# Side-chain replacements in an antibody against VPS28

The target was the C-terminal domain of Arabidopsis thaliana vacuolar protein sorting-associated protein 28 homolog 2 (VPS28). The site spanned helices and neighbouring loops, mixing acidic side chains with exposed nonpolar ones.

Target sequence: SNSASIVAECVQNFITSMDSLKLNMVAVDQVYPLLSDLSASLNKLSILPPDFEGKTKMKEWLSRLSKMGAADELTEQQSRQLHFDLESSYNSFMAAL

Starting antibody Fv: VH: QVQLVESGGGVVRPGRSLRLSCAASGFTFSNHGMNWVRQAPGKGLEWVAYILQHTGLTYYRDSVKGRFTISRDDSKNTLYLQMNSLRTEDTAVYYCARFNKLRASSGSTVNAMDVWGLGTTVTVSS VL: DIVMTQSPLSLSVTPGEPASISCRSSQSLVTSRRHTYLDWYLQKPGHSPQLLIYLLSNRFSGVPDRFSGSGSGTEYTLKISRVEAEDVGVYYCMQRVGRSSTFGQGTKLEIK

Computed backbone of the complex, before any changes:
């Protein structure tokens, strides 16, 4: 169904985002597109409530990144926090299925 | 076989508009940020604008902000630059350039403009 | 904007001899992660620019090892250990740290 393909898209976007951080992709212009794609895919999935923690956290990150310059980098602390937020959101996402 | 081809340049009077296009082939266009860089006759390179992939988040040099609009159509593999209220100082060859993710010896991945088009000439004169 | 100042603006070199091009930035290009966002481009006569060096010292694919980039603080150098005829053109440094990327004025390399 349409829902199954949207779920697969979400999973792919989560994994891609977390893997990219492991590869030390920390500049705004590298991270922002990943989180934007993830956020867009989560918003397509109707079984998730509007206040799903993953949607909220990604929106906050996107807002923060959009105020930075394209080549500005996440600090090491910010990178660790983003990774944690992605893993936490992914676990919540899987539980909500 | 990666290729960028600009078009849409011409001779126009001050205050007029032009729209530049950059046709991409040989790579997955939607995975790359794209830049416009210009070069006035006999002068050096000047970065103009940058658009991120997928999302449309954009960045402009101050002197073109509000007059120029960078955009992309990923379904057509095409980058655009809408240039309004043109001035004589906008006279230049306009290049499009692809950001590609390149691995550095540090282990980091960074963007750099690894492929450039041939350029299209814009002349703004009375 | 970060101002990039190149010197010399013109350089004439005997084939086989070394060349050195300096680039100075009005503020540091080094991030807290110790990345130096400084790239070098070559524009050969009649051609569009081509990438040589990215992130201070990394040679782009296909660039000969006679090209090297280095620097610290606000001072950066492109070195060519043995200049060849194909190296003729204008060299630009570029920074990607500020809100707007900016290029140096260019250094024209010619063969004596």
């Amino acid at each position: 169904s349409n829902s199954a393909s949207i779920v697969a898209e979400c999973v792919q976007n989560f994994i891609t985002s977390m893997d990219s951080l492991k590869l030390n992709m920390v500049a705004v212009d590298q991270v922002y597109p990943l989180l934007s794609d993830l956020s867009a895919s989560l918003n397509k999935l109707s079984i998730l409530p509007p206040d799903f923690e993953g949607k909220t956290k990604m929106k906050e990150w996107l807002s923060r990144l959009s105020k930075m310059g394209a080549a500005d980098e996440l600090t090491e602390q910010q990178s660790r926090q983003l990774h944690f937020d992605l893993e936490s959101s992914y676990n919540s996402f899987m539980a909500a299925l | 076989q990666v290729q960028l081809v600009e078009s849409g340049g011409g001779v126009v009077r001050p205050g007029r508009s032009l729209r530049l296009s950059c046709a991409a082939s040989g790579f997955t266009f939607s995975n790359h940020g794209m830049n416009w860089v210009r070069q006035a006759p006999g002068k050096g390179l000047e970065w103009v604008a940058y658009i991120l992939q997928h999302t449309g988040l954009t960045y402009y040099r101050d002197s073109v902000k509000g007059r120029f609009t960078i955009s992309r159509d990923d379904s057509k593999n095409t980058l655009y630059l809408q240039m309004n209220s043109l001035r004589t100082e906008d006279t230049a060859v306009y290049y499009c350039a692809r950001f590609n993710k390149l691995r550095a010896s540090s282990g980091s991945t960074v963007n750099a403009m690894d492929v450039w088009g041939l350029g299209t000439t814009v002349t703004v004169s009375s | 904007d970060i101002v990039m100042t190149q010197s010399p603006l013109s350089l004439s070199v005997t084939p086989g001899e070394p060349a050195s091009i300096s680039c100075r930035s009005s503020q540091s290009l080094v991030t807290s992660r110790r990345h130096t966002y400084l790239d070098w481009y070559l524009q050969k006569p009649g051609h569009s620019p081509q990438l040589l060096i990215y992130l201070l010292s990394n040679r782009f694919s296909g660039v000969p090892d006679r090209f090297s980039g280095s620097g610290s603080g606000t001072e950066y150098t492109l070195k060519i250990s043995r200049v060849e005829a194909e190296d003729v053109g204008v060299y630009y440094c570029m920074q990607r740290v500020g809100r707007s990327s900016t290029f140096g004025q260019g250094t024209k390399l010619e063969i004596k």

All structures and binding effects described here were computed, and none was measured. Binder residues are marked VH or VL and numbered sequentially along each chain, not by an antibody scheme. Each candidate was built from, and compared with, the best design so far, called the reference.

## Candidate 1

Replacing K with D at VH position 101 and R with N at VL position 33 was predicted to make the antibody hold the target far more weakly. In the reference, VH K101 lay against target M25, while VL R33 rested on target V26, E73 and E76 and hydrogen-bonded to the backbone of L74 and T75. The candidate could not be placed reliably, so its contacts were unknown. Losing positive charge and adding a carboxylate probably suited this acidic site poorly.

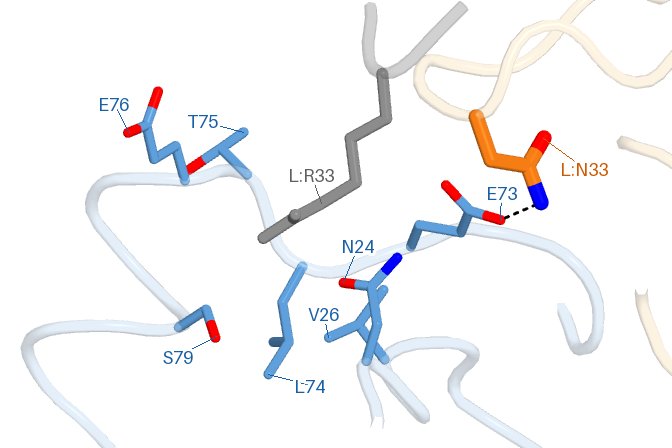
VL R33N is shown near target V26, E73 and E76, with the old side chain gray, the new one orange and target residues blue. Each close-up shows one of several predicted models, with close polar atoms joined by dashes; the text goes by what most predictions agree on, which may be fewer bonds.

## Candidate 2

H to Y at VL position 35 left the predicted hold looser than the reference's. Histidine had hydrogen-bonded to target E73, whereas tyrosine bonded to target N24. Elsewhere, VH H54 lost its bond to target D37, and VH S108 its bond to target N24. The larger ring may have shifted the fit.

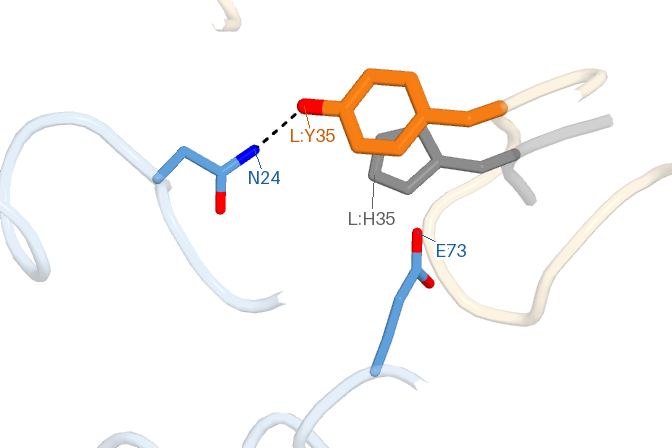
VL H35Y is shown with target N24 and E73.

## Candidate 3

Carrying H to G at VH position 54 and S to D at VH position 108, the binder was expected to attach about as firmly, and the reference stood. Glycine gave up histidine's contact with target D37, while aspartate kept serine's hydrogen bond to target N24. New bonds elsewhere, including one from VH T55 to target Y32, may have compensated.

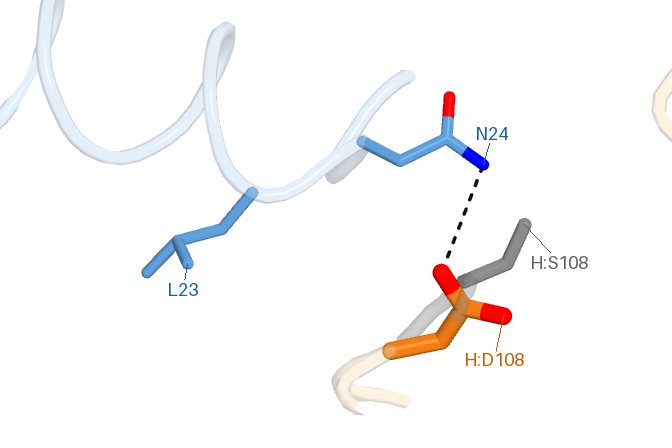
VH S108D is shown beside target L23 and N24.

## Candidate 4

With T to Y at VH position 109, the target was predicted to be held about equally tightly, so threonine stayed. Both residues touched target M25 and bonded through their backbone to target Q30. The ring also reached target L23, a gain perhaps offset by lost contacts at target Y32 and N24.

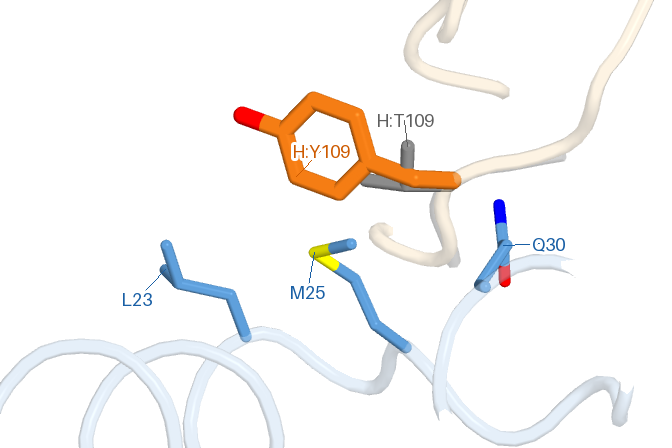
VH T109Y is shown with target L23, M25 and Q30.

## Candidate 5

H to S at VH position 54, T to Y at VH position 109 and H to R at VL position 35 left the modelled hold tighter, and this candidate became the reference. Serine only grazed target S36 and D37, giving up histidine's hydrogen bond, and tyrosine preserved the backbone bond to target Q30. Arginine turned a hydrogen bond with target E73 into a salt bridge. Because arginine is reliably charged and histidine mostly neutral, that bridge was a plausible source of the gain, although it was not tested alone.

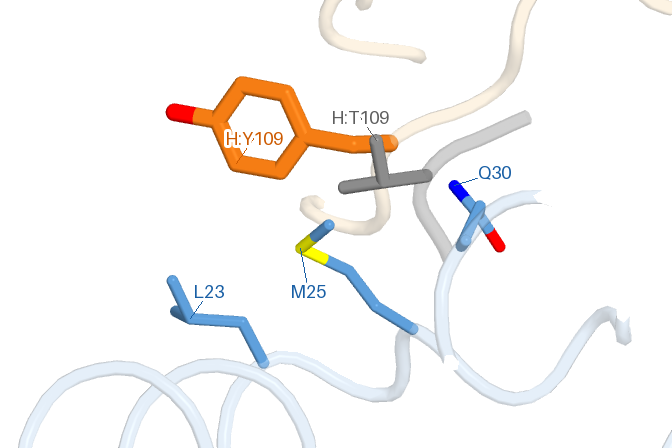
VH T109Y is shown among target L23, M25 and Q30.

## Candidate 6

Carrying S to R at VH position 54 and T to Y at VL position 31, the binder was predicted to attach less firmly. Arginine formed a salt bridge with target D37. Tyrosine traded threonine's hydrogen bond to target E73 for one to D72, and nearby VL R33 lost its packing against target V26 and E73 and its bond to L74. Disturbing that loop may have cost more than the new bridge supplied.

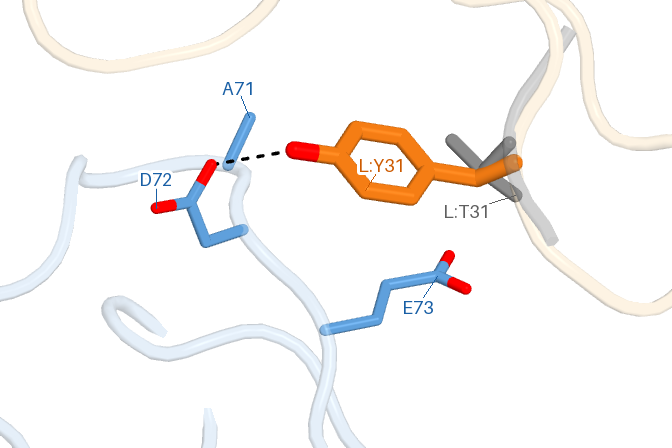
VL T31Y is shown with target A71, D72 and E73.

## Candidate 7

With K to I at VH position 101, the target was expected to be held more tightly, and the replacement was carried forward. Both side chains lay against target M25, so the contacts alone did not explain the gain. Isoleucine plausibly offered methionine a nonpolar partner without the cost of drawing a charge away from water.

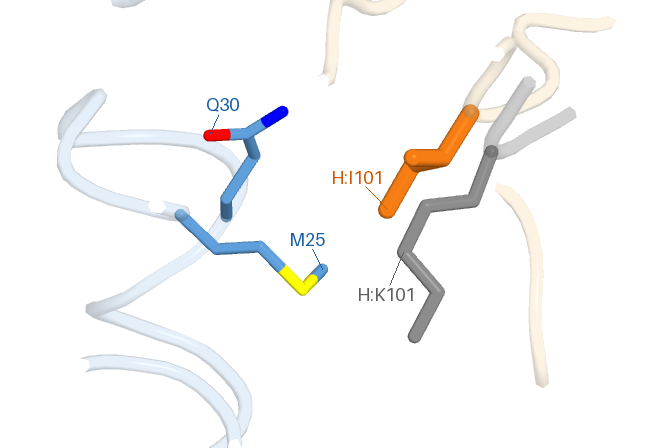
VH K101I is shown beside target M25 and Q30.

## Candidate 8

Y to N at VH position 50, N to S at VH position 111 and R to Y at VL position 33 left the computed hold looser. VH Y50 had hydrogen-bonded to target D29 and covered D29 and A70, but asparagine merely brushed A70. VH S111 kept a bond to target D29. VL Y33 spread along the target loops much as arginine had, though without its charge. Broad contact there apparently could not repay the losses.

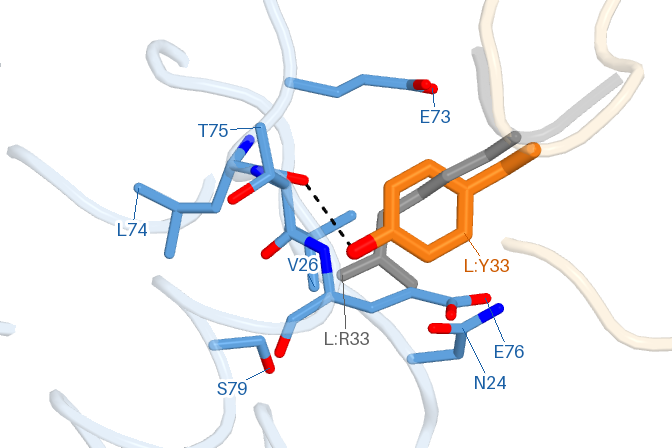
VL R33Y is shown with target N24, V26 and E73 through E76.

## Candidate 9

Carrying N to K at VH position 31 and S to E at VL position 32, the binder was predicted to attach with similar firmness, and neither replacement was kept. VH position 31 had no lasting target contact in either form, and VL E32 only skimmed target T75. Both probably lay too far out to matter much.

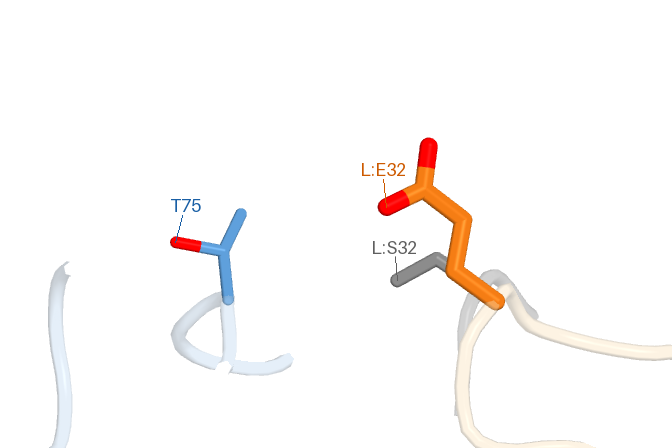
VL S32E is shown near target T75.

## Candidate 10

With Y back to T at VH position 109, the target was expected to be held about as tightly, so tyrosine stayed. Threonine lost target L23, kept M25 and the backbone bond to Q30, and added another bond to Q30. As in candidate 4, the position seemed to accept either side chain.

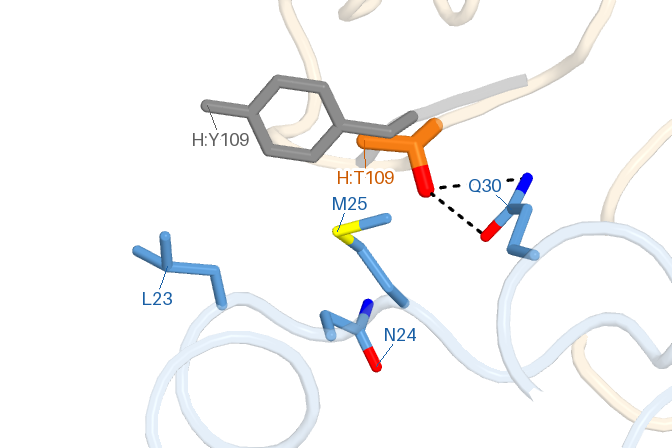
VH Y109T is shown with target L23, N24, M25 and Q30.

## Candidate 11

T to G at VH position 55 and N to S at VH position 111 left the predicted grip looser. Threonine had only brushed target Y32 and S36, and glycine made a backbone bond to S36. Serine, shorter than asparagine, lost the hydrogen bond to target D29. That loss or glycine's added flexibility could have been responsible.

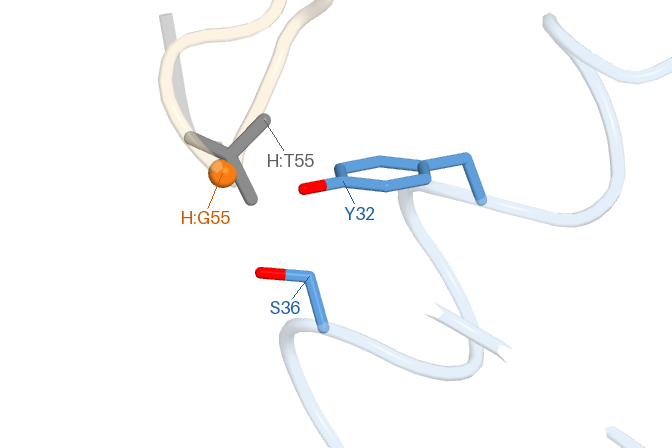
VH T55G is shown beside target Y32 and S36.

## Candidate 12

Carrying S to K at VH position 54, N to S at VH position 111 and R to N at VL position 33, the binder was modelled as attaching far less firmly. VH S54, which by now touched target P33 and bonded to D37, gave way to a lysine that formed a salt bridge with D37. VL N33 reached only target E73, abandoning the rest of arginine's contacts. VH S111 still bonded to target D29, but VH Y50 lost contact with it. Again, a bridge to target D37 apparently could not offset damage elsewhere.

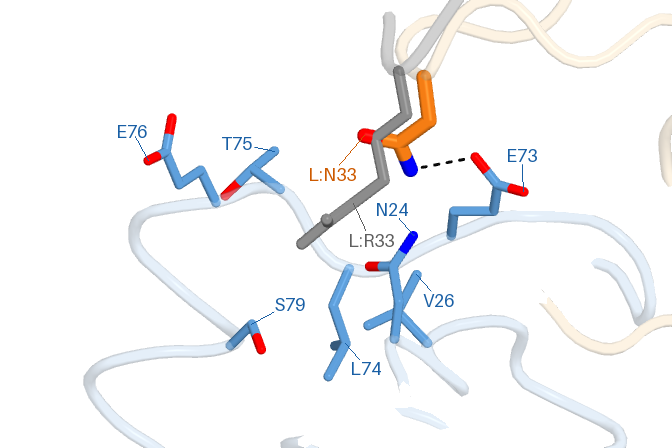
VL R33N is shown with target V26 and E73 through E76.

## Candidate 13

With N to S at VH position 111 and R to E at VL position 99, the target was predicted to be held far more weakly. Serine retained a bond to target D29, yet VH Y50 again came away from that aspartate. VL R99 had scarcely reached target K67, and glutamate made no stable contact. Charge acts at a distance, however, so repulsion from the acidic site may have contributed.

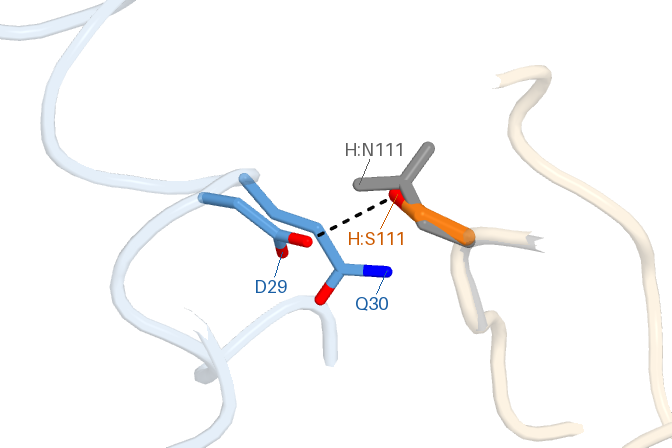
VH N111S is shown near target D29 and Q30.

## Candidate 14

V to N at VH position 110 and R to V at VL position 33 left the expected hold far looser. VH V110 had only grazed target Q30, whereas VL R33 had engaged the target loops extensively. No dependable arrangement emerged for the candidate. Valine lacks arginine's reach, charge and side-chain hydrogen bonding, which made the VL replacement the likelier, though unproven, cause.

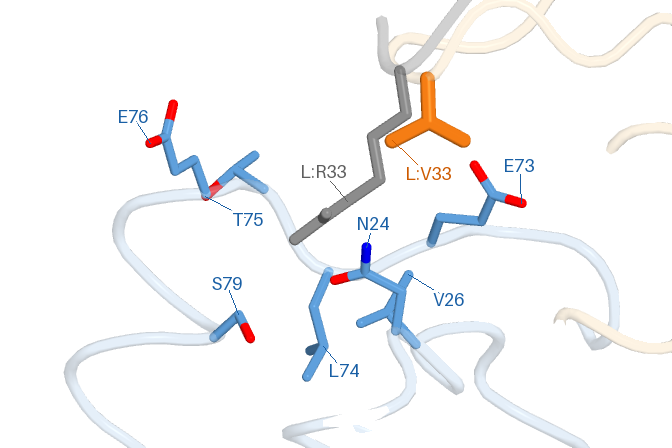
VL R33V is shown with target V26 and E73 through E76.

## Candidate 15

Carrying F to M at VH position 99 and S to E at VL position 32, the binder was predicted to attach slightly more firmly, and it became the reference. Phenylalanine had lightly touched target D29, and neither new residue made a lasting contact. VH N111, however, now packed against target D29. Flexible methionine may have made room for it, although the replacements were not tested singly.

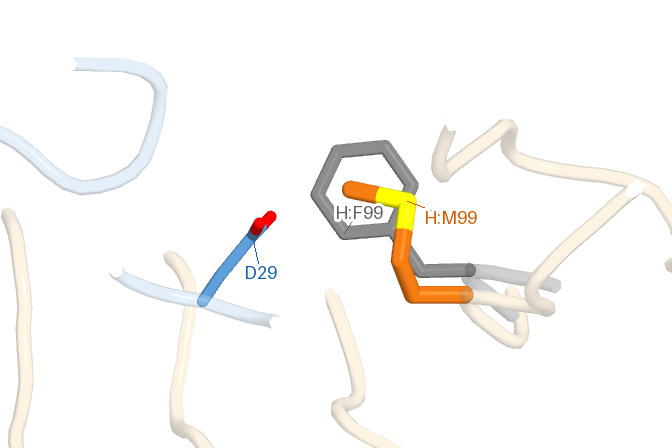
VH F99M is shown near target D29.

## Candidate 16

With I to D at VH position 101 and N to S at VH position 111, the target was expected to be held more weakly. Aspartate lost isoleucine's contact with target M25, and serine lost asparagine's with target D29. VH Y109 released target M25 and Q30, while VH L102 engaged target D29 and Q30. This suggested a rearranged loop, perhaps because a carboxylate was a poor neighbour for methionine.

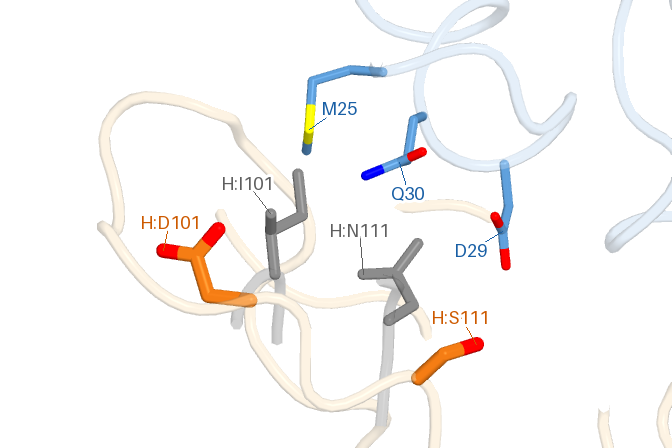
VH N111S and VH I101D are shown with target M25, D29 and Q30.

## The final design and what the target favored

Candidate 15 was the best overall, with predicted binding far better than the start's. It carried VH H54S, F99M, K101I and T109Y, together with VL S32E and H35R.

Final sequence: VH: QVQLVESGGGVVRPGRSLRLSCAASGFTFSNHGMNWVRQAPGKGLEWVAYILQSTGLTYYRDSVKGRFTISRDDSKNTLYLQMNSLRTEDTAVYYCARMNILRASSGSYVNAMDVWGLGTTVTVSS VL: DIVMTQSPLSLSVTPGEPASISCRSSQSLVTERRRTYLDWYLQKPGHSPQLLIYLLSNRFSGVPDRFSGSGSGTEYTLKISRVEAEDVGVYYCMQRVGRSSTFGQGTKLEIK

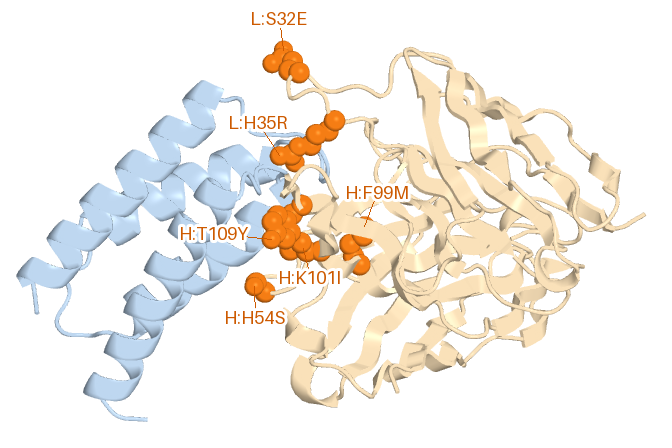
The whole final complex is shown with the target pale blue, the binder pale orange and side chains that differ from the start as orange spheres.

The predictions favored long, positive side chains around target E73. VL R35 supplied a salt bridge, VL T31 and Y37 added hydrogen bonds, and VL R33 stretched along the neighbouring target backbone. Around target D29, they favored aromatic VH Y50 and the amide of VH N111, alongside a salt bridge from VL R96, which was never varied. Every candidate that replaced VL R33, VH Y50 or VH N111 fared worse, though always with other replacements present.

Beside target M25, the predictions preferred nonpolar isoleucine at VH position 101, while VH position 109 accepted threonine or tyrosine. A small serine sufficed at VH position 54, where salt bridges to target D37 never came with an improvement. The predictions argued against aspartate at VH position 101, tyrosine at VL position 35 and possibly 31, and shortening VL R33 or VH N111.